Interviewer: The target is UPF0223 protein SGO_1052 from Streptococcus gordonii.

Target sequence: MNKNYSYPLDLSWSTEELASVLSFLNDVEKAYESKVSAQQLLGSYAVFKEVVPSKAEEKRIGREFESVSGYSLYRAVQAAKNTEKGMISLGK

Starting minibinder sequence: SDRERRRARAYRLVNHYLDLIRQFKARGDDERVRKLRDLLLEVAASYGDPELRAYVRRKLREIQ

Folding the sequences together gives this model.
């Protein structure tokens, strides 16, 4: 198993909102650890943005997640936007 | 391997759901616990991995 780390979750979110954020962060992990379709990542990102519409909050979550995982939400989303169709893989 | 990474990611996701369930149970939010339990079972089933499903069922029993 990879290193244990906590997702930056807010317990005030509804069950559906929590699931949406988990799904998006899992897709970002897929982008770095293996591969994920650009369409899948952009889809989960769109739902994540509904939960976290504030750019400032999105950046805070991104910093927290990168601090624990090493994975950049921004880089993953940009890669998906640049690919549009196809798979993204950011792994080393 | 890709298989090992996929399996590790699946367990990590399941464990995040279990942690949420534990936190809401401690707060007495039984409705969220039930909804999250249902979602977790669906997520685990989506992997088609009997060991993962058994793990989830065992962990949910331990939380009761």
């Amino acid at each position: 198993m990879n290193k244990n780390y906590s997702y930056p979750l807010d317990l005030s979110w509804s069950t559906e909102e929590l699931a949406s954020v988990l799904s998006f962060l899992n897709d970002v992990e897929k982008a770095y650890e293996s591969k994920v379709s650009a369409q899948q990542l952009l889809g989960s990102y769109a739902v994540f943005k509904e939960v976290v519409p504030s750019k400032a909050e999105e950046k805070r979550i991104g910093r927290e997640f990168e601090s624990v995982s090493g994975y950049s939400l921004y880089r993953a989303v940009q890669a998906a936007k640049n690919t549009e169709k196809g798979m993204i893989s950011l792994g080393k | 391997s890709d298989r090992e990474r996929r399996r590790a990611r699946a367990y990590r996701l399941v464990n995040h759901y279990l942690d949420l369930i534990r936190q809401f149970k401690a707060r007495g939010d039984d409705e969220r616990v039930r909804k999250l339990r249902d979602l977790l079972l669906e997520v685990a089933a989506s992997y088609g991995d009997p060991e993962l499903r058994a793990y989830v069922r065992r962990k949910l029993r331990e939380i009761q």

All structures and binding outcomes here are computed predictions, with no experimental measurement behind them.

What does Y17I+L36T do to the binder?

Designer: It makes a slightly poorer predicted binder, so the parent sequence stays. In the binder's first helix, Y17 rests against target L22, which isoleucine hardly reaches. In the second, T36 hydrogen-bonds to target T15 where leucine leaned on it. The new bond may not repay the lost nonpolar contact, though the two changes can't be separated.

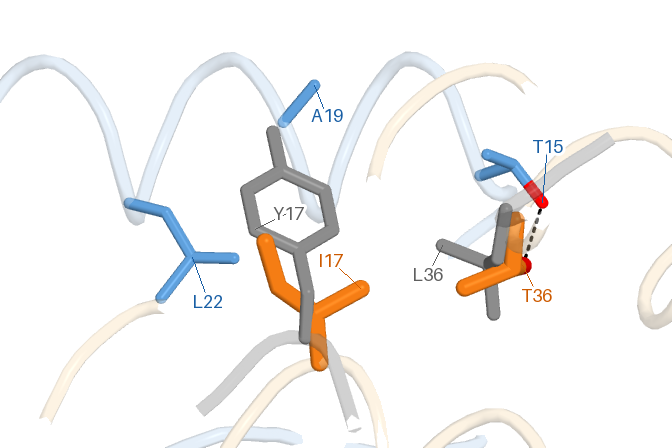
Y17I+L36T beside target T15, A19 and L22, with old side chains gray, new ones orange and target residues blue. Each close-up shows one of several predicted models, with close polar atoms joined by dashes; the description keeps to bonds found in a majority of the models.

Interviewer: How about R27I+R32L?

Designer: Predicted affinity is far lower. In the parent sequence, R27 lies against target L11 and R32 hydrogen-bonds to that residue's backbone, which a leucine side chain cannot do. This candidate can't be placed reliably on the target, so there are no new contacts to show which change is responsible.

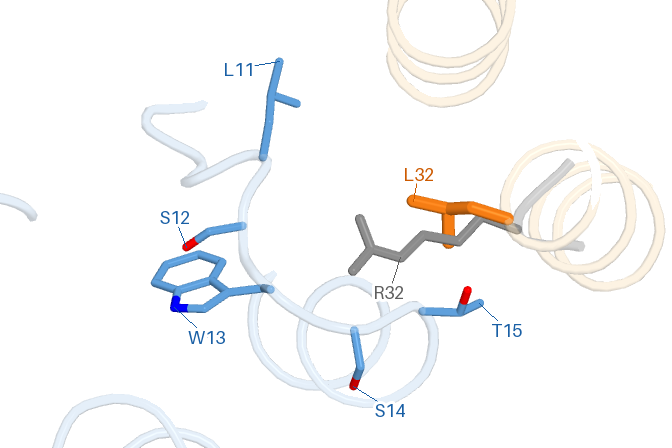
R32L with the target stretch from L11 to T15.

Interviewer: And R32Q+K35S?

Designer: Predicted affinity is about the same, and neither change is kept. Binder Q32 trades the bond to target L11 for hydrogen bonds to the target's W13 backbone and T15. Binder S35 touches T15, as the lysine did. This patch apparently accepts neutral polar partners too.

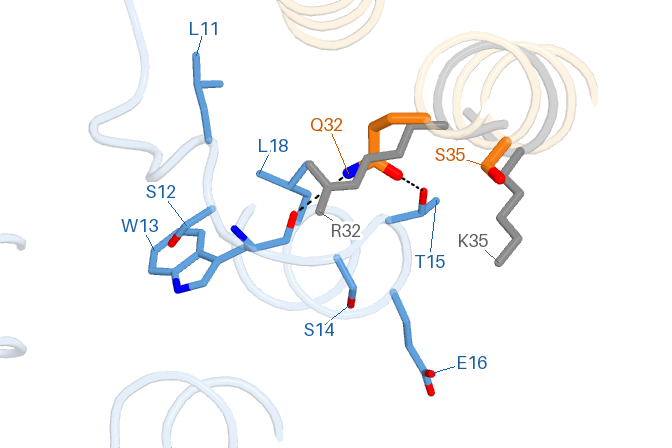
R32Q+K35S near target L11, W13 and T15.

Interviewer: What happens with A8F?

Designer: It is a comparable predicted binder, so the parent sequence stands. Binder A8 only grazes target N2, while phenylalanine lies across N2, K3 and N4. Chain ends are often mobile, so covering this one may be worth little.

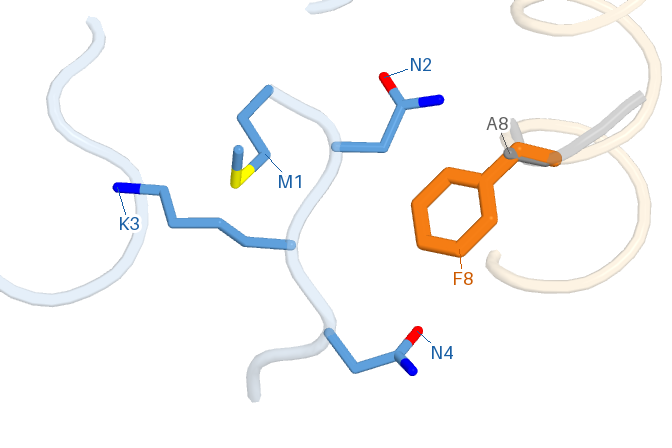
A8F beside target M1 through N4.

Interviewer: What comes of Q23F+L36D?

Designer: That candidate is a poorer predicted binder. Its F23 meets target L11, as glutamine did, and its D36 hydrogen-bonds to target T15. Binder L20 also loses touch with target L18. Both polar replacements for L36 accompany a decline, hinting that leucine suits the spot, but neither comes alone.

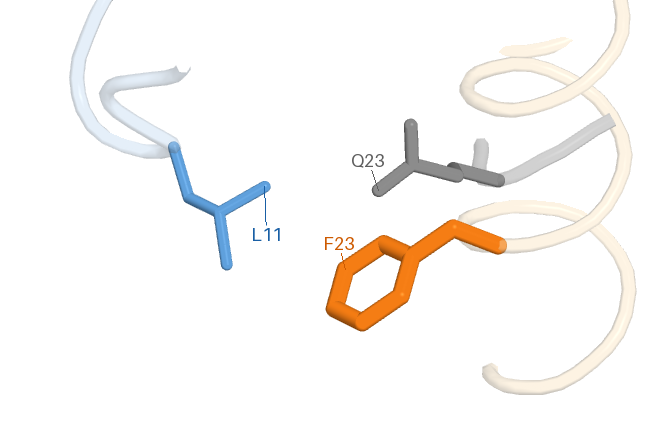
Q23F next to target L11.

Interviewer: Where does R5Y+R32F land?

Designer: About level in predicted affinity, and it isn't carried forward. Both arginines' hydrogen bonds to the target backbone go. Instead, binder Y5 contacts target M1, E33 and K92, and binder F32 covers target S14, T15 and L18. The aromatic surface may offset the lost polar contacts.

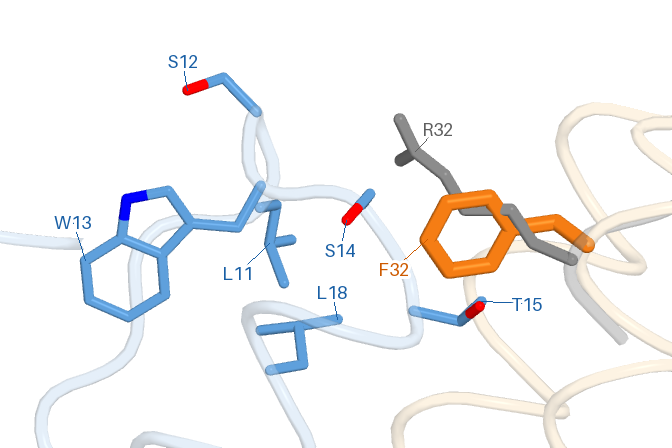
R32F among target L11, S14, T15 and L18.

Interviewer: What about R6E?

Designer: Predicted affinity is higher, and this becomes the parent sequence. Neither residue at binder position 6 keeps a steady hold on the target, so contacts don't explain it. Glutamate might ease repulsion within the arginine-rich first helix, but that is conjecture.

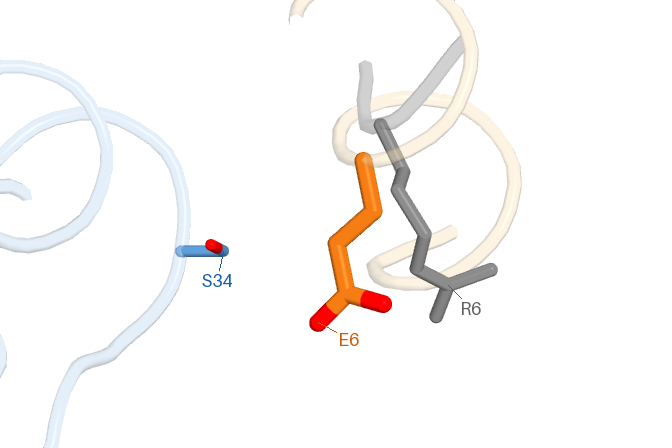
R6E shown with target S34.

Interviewer: On that background, how does A8V+K35E fare?

Designer: It is a better predicted binder, and both changes join the parent sequence. Binder V8, like alanine, has no lasting target contact. Binder E35 still touches target T15 and adds a hydrogen bond, a natural pairing for carboxylate and threonine. Nearby, binder R32 releases the target's L11 backbone and settles against S14. The T15 bond is a plausible contributor, though valine may share the credit.

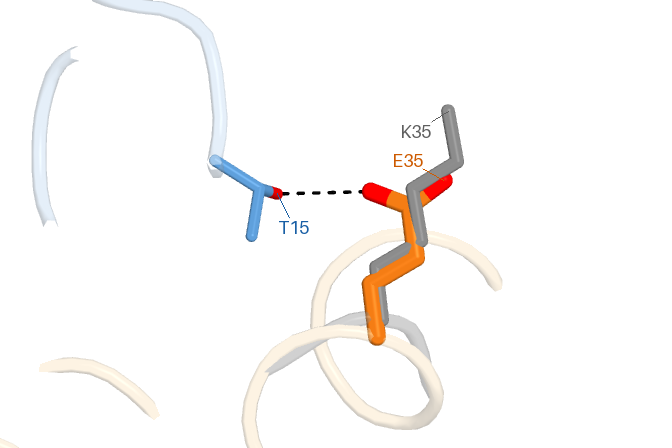
K35E beside target T15.

Interviewer: What does R12Y do?

Designer: It lowers predicted affinity. Binder R12 forms salt bridges with target E29 and E33 and hydrogen-bonds to target Y5. Tyrosine gives those up for contact with target M1 and K3. The acidic pair seems to need a positive partner here.

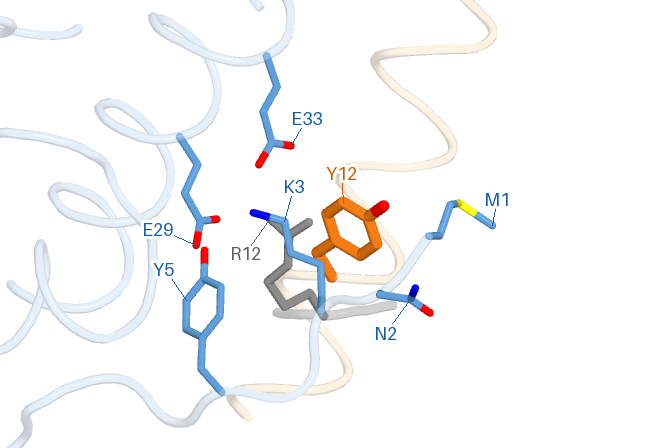
R12Y with target M1, K3, Y5, E29 and E33.

Interviewer: And R9G?

Designer: This is also a poorer predicted binder. Binder R9 stretches along target E29, K30 and E33, forming a salt bridge with E33 and a hydrogen bond to S34. Glycine offers only a backbone hydrogen bond to target N26. Losing the side chain probably costs both surface and charge pairing, and glycine may loosen the helix.

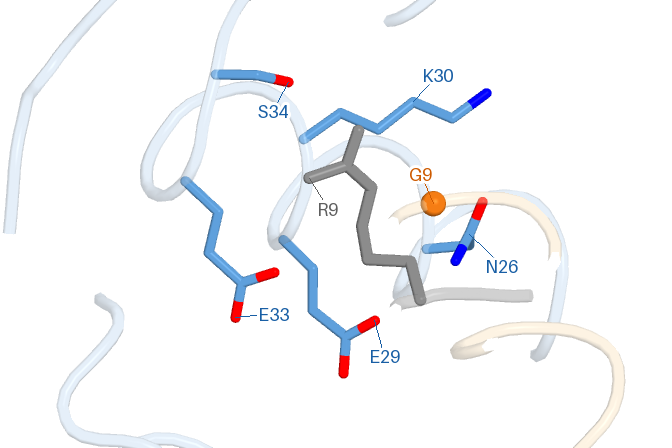
R9G facing target N26, E29, K30, E33 and S34.

Interviewer: How does D2E+R32K compare?

Designer: Its predicted affinity is lower. Binder E2 hydrogen-bonds to target S34, which the shorter aspartate only brushes. Binder K32 keeps arginine's current bond to the target's W13 backbone, but lacks its S14 contact and T15 hydrogen bond. Either change could be behind the decline.

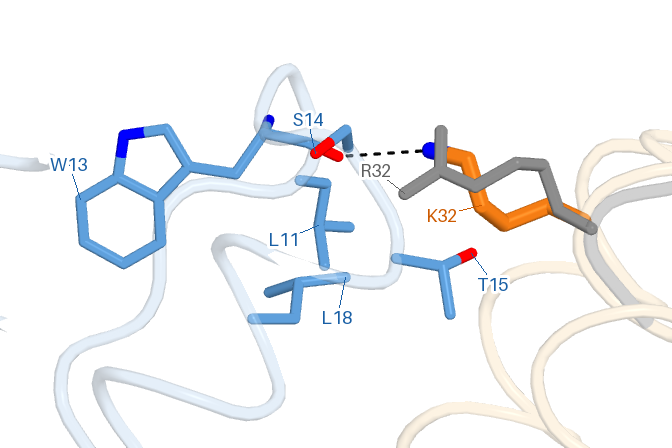
R32K near target W13, S14 and T15.

Interviewer: What is the result for R9E+H16W?

Designer: A poorer predicted binder. Binder H16 sits against target S6, Y7 and L22; tryptophan keeps the latter two, hydrogen-bonds to Y7 and reaches L25 and F65. Binder E9 retains much of arginine's footprint but puts a negative charge beside target E33, replacing a salt bridge. That repulsion is a likely cost, although tryptophan's own effect is unresolved.

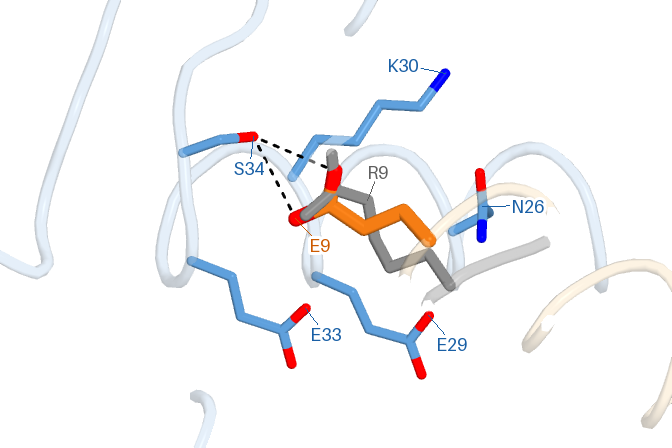
R9E opposite target E29, K30, E33 and S34.

Interviewer: What about R32K alone?

Designer: Predicted affinity is essentially unchanged, and arginine stays. Binder K32 bonds to the target's W13 backbone and touches S14 and T15, so arginine's hydrogen bond to T15 looks dispensable. The earlier decline therefore seems to involve D2E, alone or in combination.

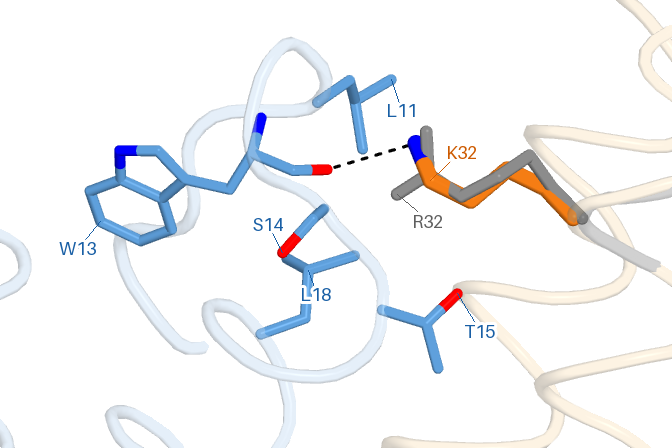
R32K alongside target L11, W13, S14, T15 and L18.

Interviewer: And D2E+H16A?

Designer: That candidate is a better predicted binder and becomes the parent sequence. Binder E2 again hydrogen-bonds to target S34, while binder R9 stops doing so. Of histidine's target contacts, A16 keeps only Y7, and binder R12 now reaches that ring as well. Since D2E also appears in a poorer candidate, alanine may be what helps, perhaps by making room for R12, but it is never tried alone.

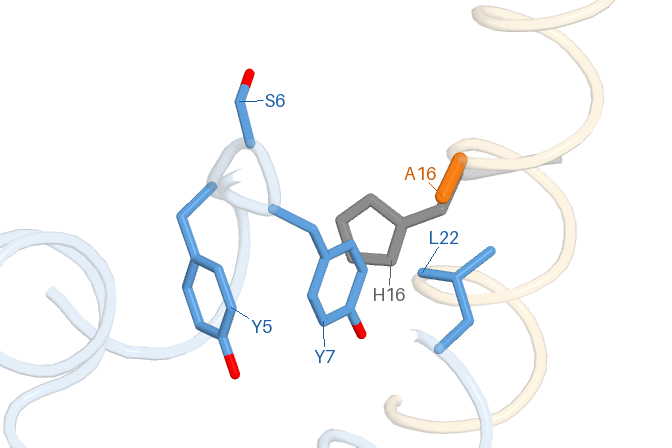
H16A with target Y5, S6, Y7 and L22.

Interviewer: Which sequence is best overall?

Designer: The one carrying D2E+R6E+A8V+H16A+K35E. Its predicted affinity is far higher than the starting design's, and its interface is modelled with confidence.

Final sequence: SERERERVRAYRLVNAYLDLIRQFKARGDDERVRELRDLLLEVAASYGDPELRAYVRRKLREIQ

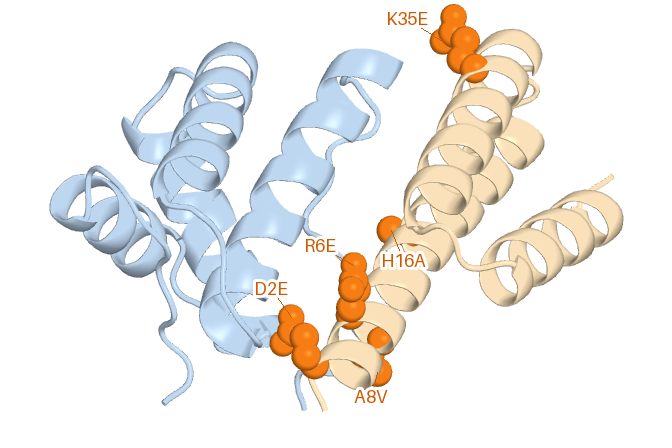
The final complex, with the target pale blue, the binder pale orange and side chains that differ from the start as orange spheres.

Interviewer: What does this target want from a binder?

Designer: The predictions favor arginines at binder positions 9 and 12, facing the target's acidic E29 and E33. Replacing R9 with glycine or R12 with tyrosine is enough to lower predicted affinity. Binder R5 adds a hydrogen bond to the target's E33 backbone.

Further along, the favored design covers the target's leucines with mostly nonpolar side chains: binder L13 and Y17 on target L22, and binder L20 and F24 across target L9, L11 and L18. That rests mainly on modelled contacts, since only Y17 among them is varied. At binder position 16, a small alanine against target Y7 is enough.

Around target T15, the predictions favor binder L36 and a hydrogen-bonding E35, the latter introduced together with V8. Binder position 32 appears tolerant, with lysine, glutamine and phenylalanine all found in candidates that hold level. Glutamate at binder position 6 helps without steady contact.

More tentatively, because these changes come in pairs, the predictions argue against an acid at binder position 9, polar residues at 36, and making both 27 and 32 aliphatic. Extra contact with the target's N-terminal tail brings no predicted gain by itself.